Target, a GRF-like zinc ribbon domain-containing protein from Zymoseptoria (possibly one domain of it): MVSINLPAGPAEPNCSRCGAHNDDLTRLITKTSNRNGNAGRPYLKCLPCERFVTFDDRRGTSANHQPCDCEKPSRLQLAGKAKGRKLHFVCATGTCGFYTAKVNGEGDVAVIEEDLIGRLAGLLI

Starting nanobody (VHH): EVQLVESGGGLVQAGGSLRLSCVASGIILEEHIIAWYRQPPGNERDWVATIRGDRTMYADSVKGRFTVSRDNAKNTLYLQMNSLEPEDTATYYCWDRDNDIWGQGTLVTVSS

Structure prediction before any mutation:
């Protein structure tokens, strides 16, 4: 396998509730009406549980991000408007419920201003 | 009350070494996920390394140069920093993942 043929999303995604993986996950595209900066973004849904598992891309991942609680890559994500547009890390594979706030240099939770949401893909990946 | 206190920061020449300490009270470090972070001047806090039990994980930017260790009898976490570069200049923090508690930080300045 040549290095240029790497998968777009995280390796070995699975549902944290039931352990579904491979063909038990279905790939969908986030609706164009999404207002959290994710419109058009591919994601995986657990067929048995009918729940979001993870995004099927590398956006928000880095070898310099702390790992999740299951020692897999984490993903930097943006919370919804009701949660104040806070930046946080989750398990990139969907395997565990890892969640921790991204803190800025002052030790406060980092947030994204509403007028930047439309450019989020270019800012994070 | 959970407290983390970093020490050992200072001025060091490029290529030099420095060892930081993080002394914990109110928790048993071995039972928690503990991490080192650093904040370069004017920047965000960046992950450096994590220790969980006997396993350690490092950011790619420090692998091979930095080593985390823990002395359970002293309830103290160490960060051994070798081959220091000016880009390593930062305030270094330890963080208790389980309680979401930060130390106050210790400043490391690496001069060229």
């Amino acid at each position: 396998m040549v290095s240029i043929n790497l998968p777009a999303g995280p390796a070995e995604p699975n549902c944290s509730r039931c352990g579904a993986h491979n063909d038990d996950l279905t790939r969908l595209i986030t609706k164009t009406s999404n207002r959290n900066g994710n419109a058009g973004r591919p994601y995986l849904k657990c067929l048995p549980c009918e729940r979001f598992v993870t995004f099927d891309d590398r956006r928000g991942t880095s070898a310099n991000h702390q790992p999740c609680d299951c020692e897999k890559p984490s993903r930097l994500q943006l919370a919804g408007k009701a949660k104040g547009r806070k930046l946080h890390f989750v398990c990139a594979t969907g395997t565990c419920g890892f969640y921790t706030a991204k803190v800025n240099g002052e030790g406060d939770v980092a947030v994204i201003e509403e007028d930047l949401i439309g450019r989020l893909a270019g800012l994070l990946i | 009350e959970v407290q983390l206190v970093e020490s050992g920061g200072g001025l060091v020449q490029a290529g030099g070494s420095l060892r930081l300490s993080c002394v914990a009270s109110g928790i048993i470090l071995e039972e928690h996920i503990i991490a080192w972070y650093r904040q370069p001047p004017g920047n965000e806090r960046d992950w450096v390394a994590t220790i969980r039990g006997d396993r350690t994980m490092y950011a790619d930017s420090v692998k091979g140069r930095f080593t985390v260790s823990r002395d359970n009898a002293k309830n103290t976490l160490y960060l051994q920093m070798n081959s220091l570069e000016p880009e390593d200049t930062a305030t270094y923090y330890c963080w208790d993942r389980d309680n979401d508690i930060w130390g106050q930080g210790t400043l490391v300045t690496v001069s060229s």

The site lies in target loops, roughly from A63 to E71 and from F98 to A110. Numbering runs sequentially along each chain and follows no antibody scheme. All structures here are predicted, and every statement about binding rests on how their interfaces score in computation, not on measurement.

At the start, the binder's framework W47 lies along target N64 to P67, while R45 and W102 meet target V103. In CDR2, R52 hydrogen-bonds to the backbone of target D69, R55 forms a salt bridge with target E71, and M57 rests against target P67 and E71. R97 in CDR3 contacts target D69 and F98. Each step is made on the best design so far, called the template, and compared with it.

Step 1 replaces R with S at position 97, and computed binding drops sharply. The arginine forms a salt bridge with target D69 and lies against target F98, whereas the serine variant cannot be placed reliably on the target. Serine has neither the charge nor the reach, so it probably gives up both contacts at once. The template is unchanged.

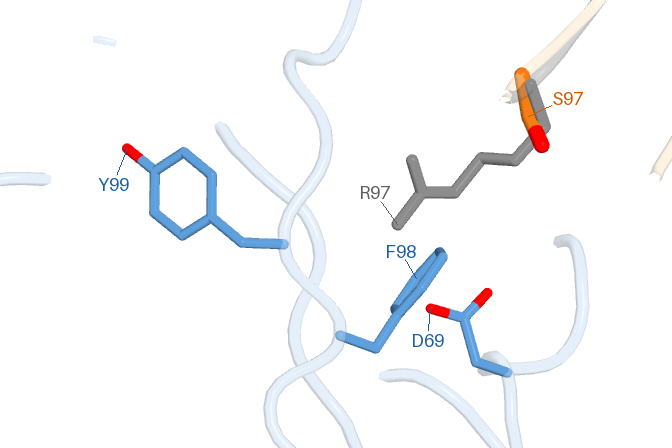
R to S at position 97 near target D69, F98 and Y99, overlaid on the template's pose, with the old side chain gray, the new one orange and target residues blue. Dashes in these pictures mark polar contacts in a single prediction; the text follows the consensus of the predictions, so the two can differ.

Step 2 combines I to M at position 34 with M to F at position 57, and the pair ranks better. Position 34, in CDR1, has no lasting target contact with either residue. F57 touches target P67 and E71 as methionine did, but its flat ring may offer the proline a better surface. Elsewhere, binder R45 gains a hydrogen bond to the backbone of target G105, and R52 switches from the backbone of target D69 to a salt bridge with its side chain. Binder R55 loses its close packing with target E71 but keeps the salt bridge. This step alone cannot divide the credit, and both replacements enter the template.

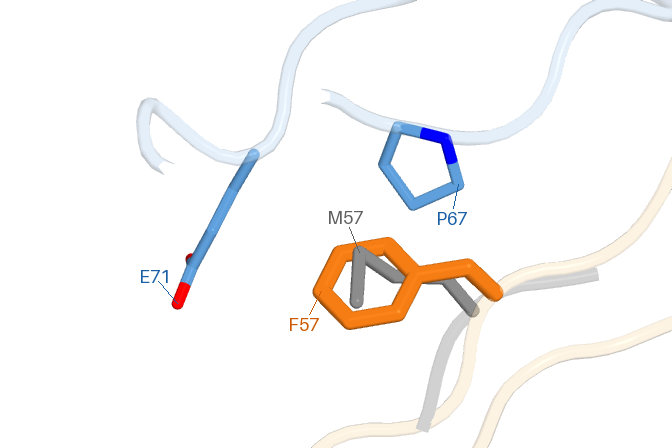
M to F at position 57, with target P67 and E71.

In step 3, R to T at position 97 is expected to hurt badly. The prediction no longer settles on a binding pose. Like serine, threonine is short and neutral, and its extra methyl group seems no substitute for arginine's hold on target D69 and F98. R97 stays.

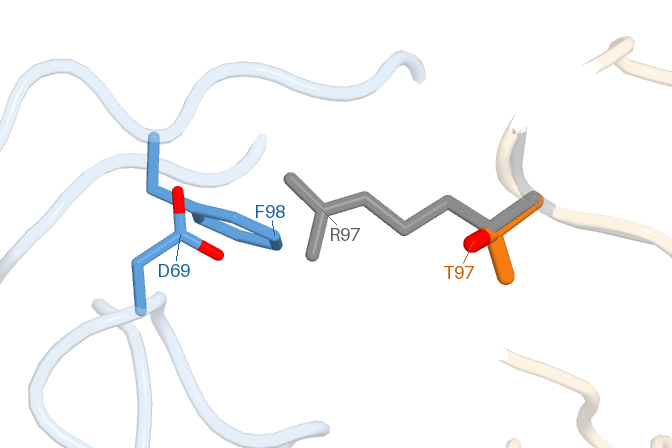
R to T at position 97, overlaid on the template's pose beside target D69 and F98.

Step 4 changes D to N at position 100, and computed binding goes up. Neither side chain at this CDR3 position steadily touches the target, so the contacts do not explain the gain. Removing a negative charge might suit a site that carries D69 and E71, or it might alter the loop's shape. N100 joins the template.

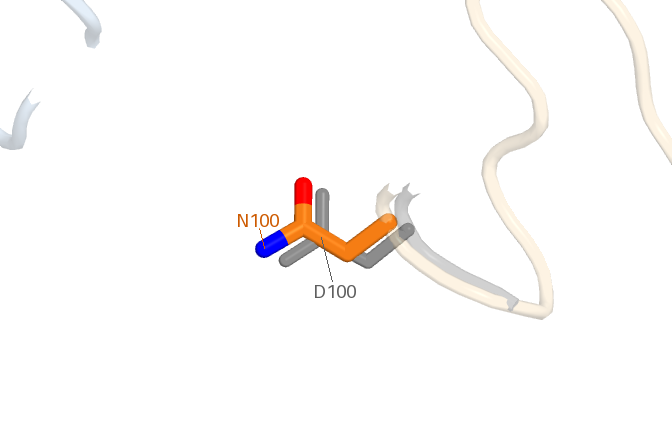
D to N at position 100, with no target residue near enough to draw.

Step 5, M to I at position 34, ranks about the same. The position stays out of steady contact with the target. Because undoing this half of step 2 costs nothing evident, F57 is the likelier source of that earlier gain. The template keeps M34.

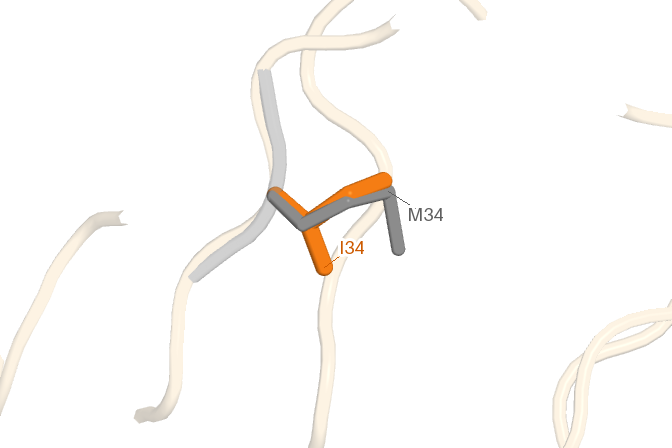
M to I at position 34, with no target residue close enough to show.

Step 6 pairs R to Y at position 55 with R to T at position 97, and is computed to be strongly unfavorable. The replacements remove the charges that meet target E71 and D69, and no dependable pose emerges. T97 already causes a large drop alone, so the result says little about Y55. Neither is kept.

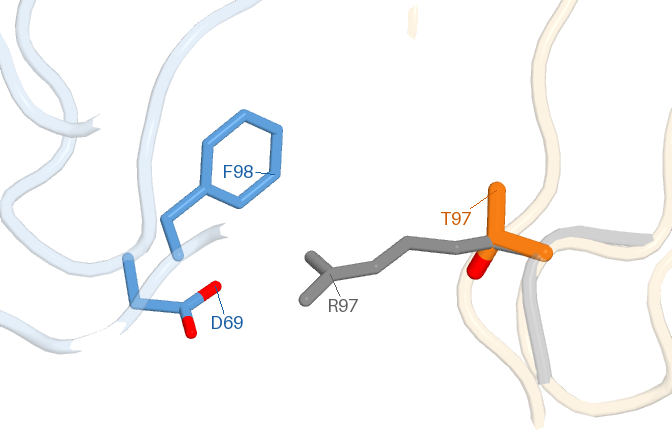
R to T at position 97 with target D69 and F98, the variant overlaid on the template's pose.

With E to N at position 31 in step 7, computed binding hardly moves. This CDR1 residue has no stable target contact before or after. Unlike in step 4, losing an acid brings no gain, which argues against a simple rule about net charge. E31 remains.

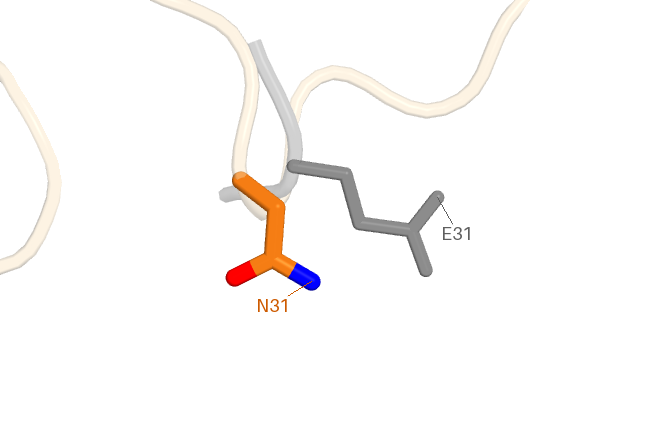
E to N at position 31, with no target residue within drawing range.

Step 8 makes R to A at position 52 and R to Y at position 97, and the variant ranks far worse. In the template both arginines form salt bridges with target D69, and without them the binder's placement is uncertain. Tyrosine could in principle lie against target F98, but it offers the aspartate no positive charge. The two effects cannot be separated, and both replacements are dropped.

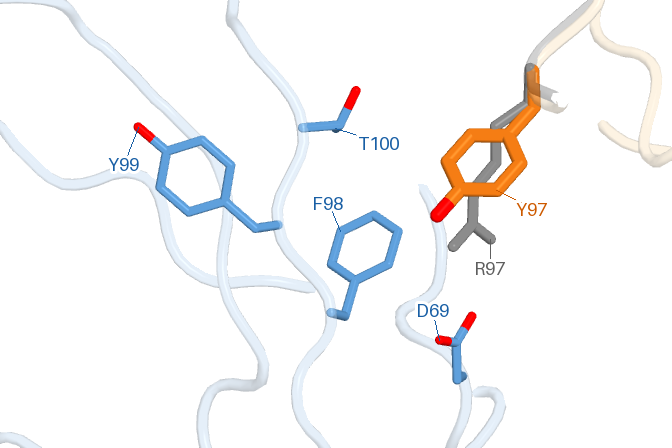
R to Y at position 97, overlaid on the template's pose near target D69, F98, Y99 and T100.

In step 9, W to T at position 95 and R to A at position 97 together send computed binding steeply down. Binder W95 only grazes target Q66 and T100, while R97 holds target D69 and F98. The variant has no trustworthy pose. Losing R97 is probably explanation enough, which leaves the role of W95 open. The template stands.

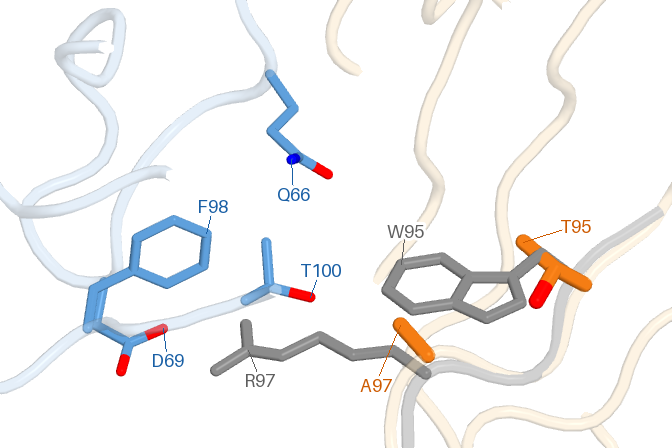
W to T at position 95 and R to A at position 97, overlaid on the template's pose with target Q66, D69, F98 and T100.

Step 10, T to D at position 50, is expected to help. The threonine in CDR2 brushes target P67 and the aspartate brushes target Q66, so the larger changes are elsewhere. Binder R52 gives up its salt bridge with target D69 and hydrogen-bonds to the backbone of target P67 and C68, and framework D46 gains a salt bridge with target K102. The new acid may help by steering the nearby R52 toward the backbone carbonyls. D50 is carried forward.

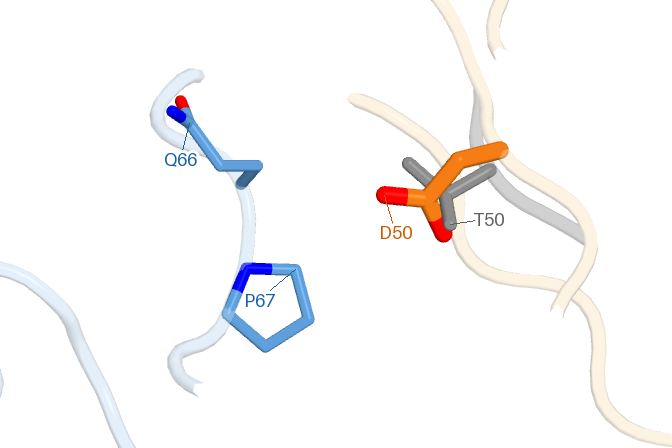
T to D at position 50, with target Q66 and P67.

Step 11 brings R to W at position 52, Y to M at position 58 and W to N at position 95, and it ranks much worse. Binder Y58 and W95 have only glancing contacts, with target A63 and T100 respectively, whereas R52 lies against target P67 and bonds to the backbone there. The pose becomes unreliable. Tryptophan cannot reproduce arginine's spread of hydrogen-bond donors, making position 52 the main suspect, though not a proven one. None is adopted.

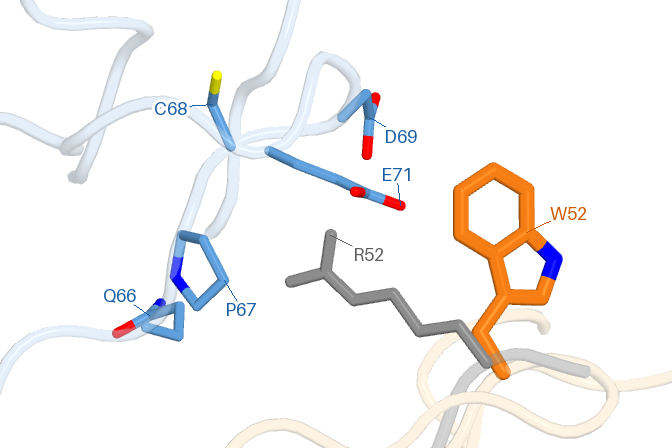
R to W at position 52, overlaid on the template's pose among target Q66, P67, C68, D69 and E71.

Step 12, W to M at position 95 with R to F at position 97, is computed to be very unfavorable. No convincing pose is found. The light touch of W95 on target T100 seems a small matter beside the salt bridge from R97 to target D69. Phenylalanine might suit target F98, but in this pairing a ring does not make up for the arginine. The template is retained.

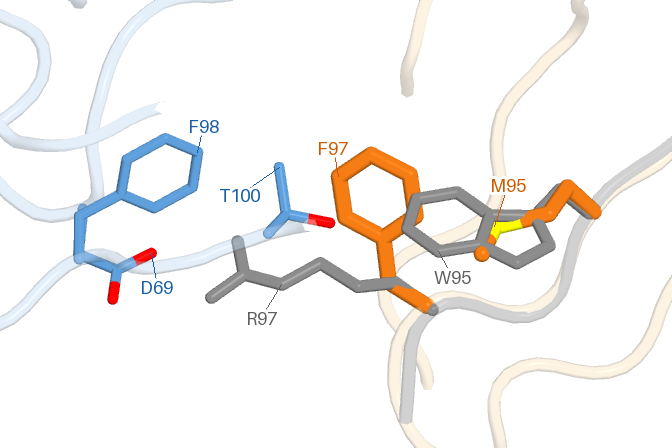
W to M at position 95 and R to F at position 97, overlaid on the template's pose with target D69, F98 and T100.

Computed binding falls a long way in step 13, which makes R to Y at position 52 and R to V at position 97. This removes the arginine on the backbone of target P67 and C68 as well as the one on target D69 and F98, and the binder finds no clear placement. Either loss could be responsible, and neither replacement is kept.

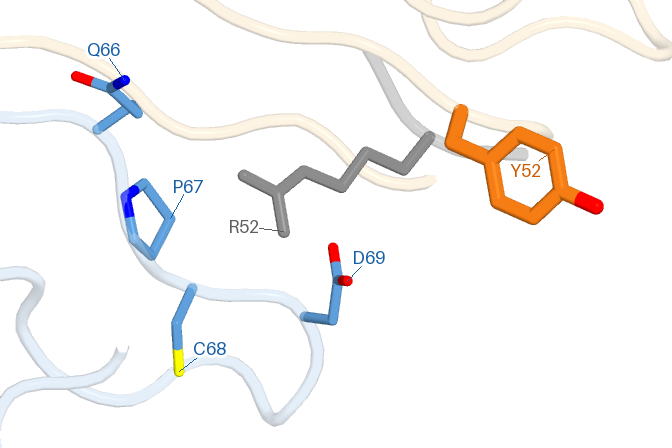
R to Y at position 52, overlaid on the template's pose near target Q66, P67, C68 and D69.

Step 14 makes R to Y at position 52 alone, and it is expected to hurt severely. Even with R97 present, the prediction yields no reliable pose, so R52 matters in its own right. A flexible side chain with several donors can reach the carbonyls of both target P67 and C68, which a rigid ring with one hydroxyl probably cannot. R52 stays.

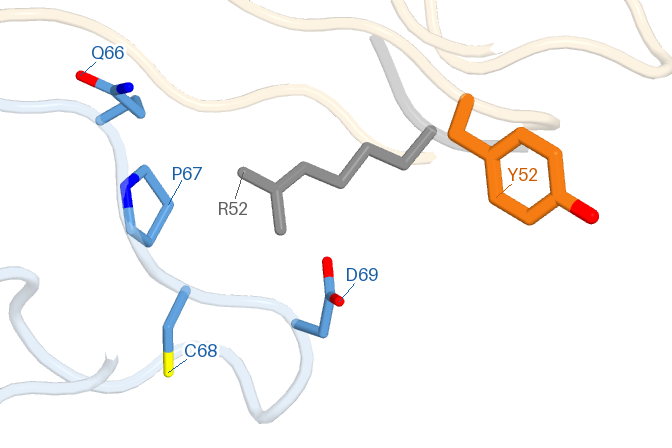
The single replacement R to Y at position 52, overlaid on the template's pose with target Q66, P67, C68 and D69.

In step 15, F to I at position 57 ranks far worse. Isoleucine still touches target P67 and E71, and the only contact lost is between binder R45 and target G107, which hardly explains so large a drop. A side chain that branches near the backbone may fit the proline less well than a flat ring or a flexible methionine. The template keeps F57.

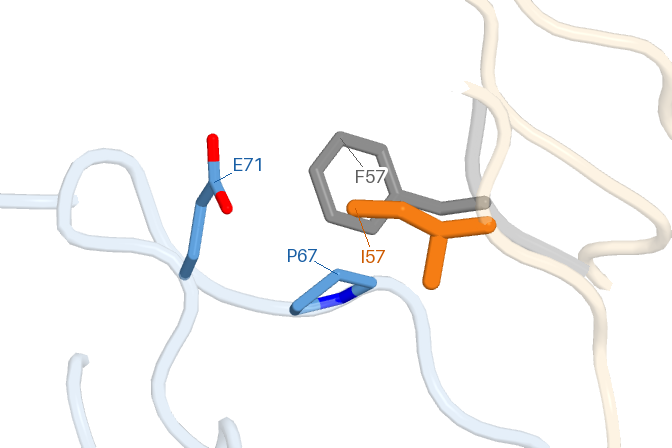
F to I at position 57, with target P67 and E71.

Step 16 combines E to R at position 30, E to L at position 31 and F to H at position 57, and computed binding goes up. The two CDR1 positions make no steady target contact before or after. H57 keeps a flat ring against target P67 and E71, and its polarity may suit the glutamate. Binder Y37 gains contact with target V103 and R55 packs against target E71 again, while R45 loses a backbone hydrogen bond with target V103. No one replacement can be credited, and all three enter the template.

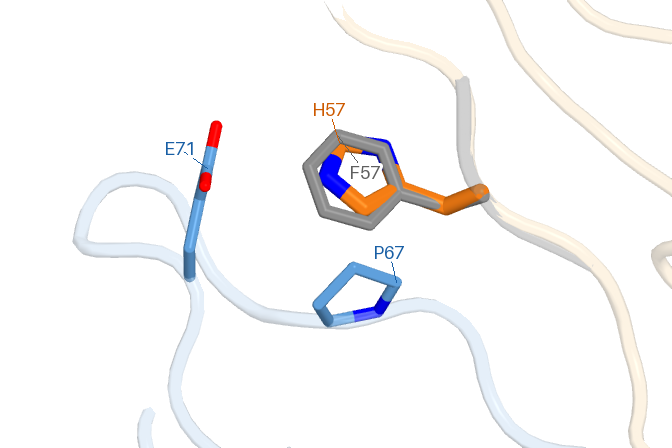
F to H at position 57, with target P67 and E71.

Step 17, R to Y at position 55 with R to L at position 97, is computed to be highly unfavorable. The salt bridges to target E71 and D69 both lose their positive partner, and the pose is again in doubt. Leucine can mimic the nonpolar stem of arginine but not its charged tip. With R97 gone, the effect of Y55 remains unknown. Both are discarded.

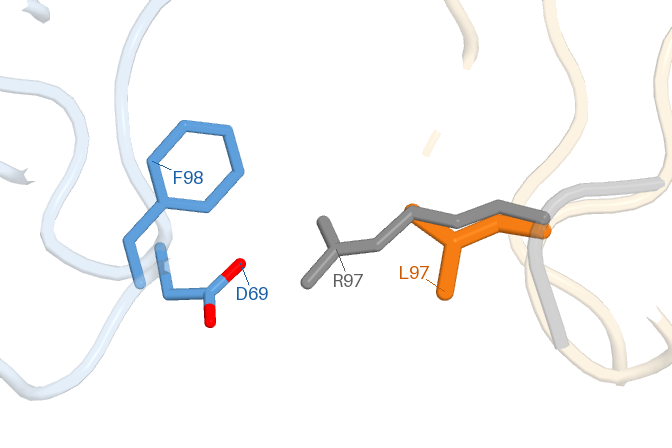
R to L at position 97, overlaid on the template's pose beside target D69 and F98.

The best design overall comes from step 16. It carries R30, L31, M34, D50, H57 and N100, ranks far better than the start and has a confidently predicted interface.

Its sequence: EVQLVESGGGLVQAGGSLRLSCVASGIILRLHIMAWYRQPPGNERDWVADIRGDRTHYADSVKGRFTVSRDNAKNTLYLQMNSLEPEDTATYYCWDRDNNIWGQGTLVTVSS

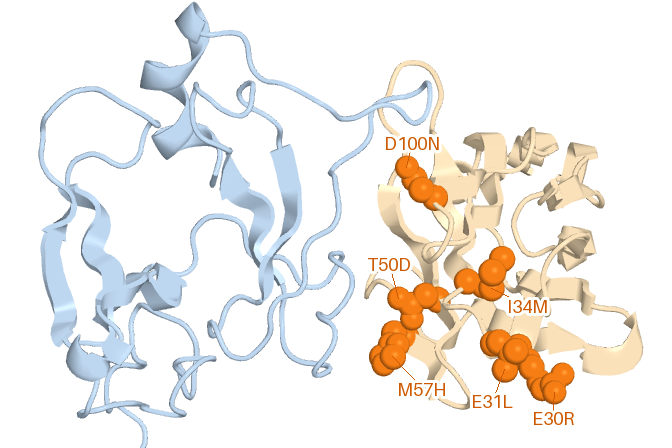
The whole final complex, with the target pale blue, the binder pale orange and the side chains that differ from the start as orange spheres.

Against this target, the predictions most clearly favor two binder arginines: R97, whose long, positive side chain meets target D69 and F98, and R52, which donates hydrogen bonds to the backbone of target P67 and C68. Every variant lacking either ranks far worse, whether the substitute is small, aliphatic or aromatic, so these are the replacements to avoid. Binder R55 complements target E71, although it is never changed alone.

At binder position 57, the predictions favor a flat ring against target P67 and E71, either F or, alongside the CDR1 replacements, H, and they disfavor isoleucine. They also favor D at position 50 and N at position 100, both apparently acting indirectly, while the single replacements at positions 31 and 34 make little difference.

The rest of the modelled interface is largely framework, and these positions are untested. Binder W47 covers target N64 to P67, A59 to S61 meet target A63 and N64, and Y37, R45 and W102 gather around target V103. Binder R45 also bonds to the backbone of target G105 and E106, and the acids E44 and D46 pair with target K102.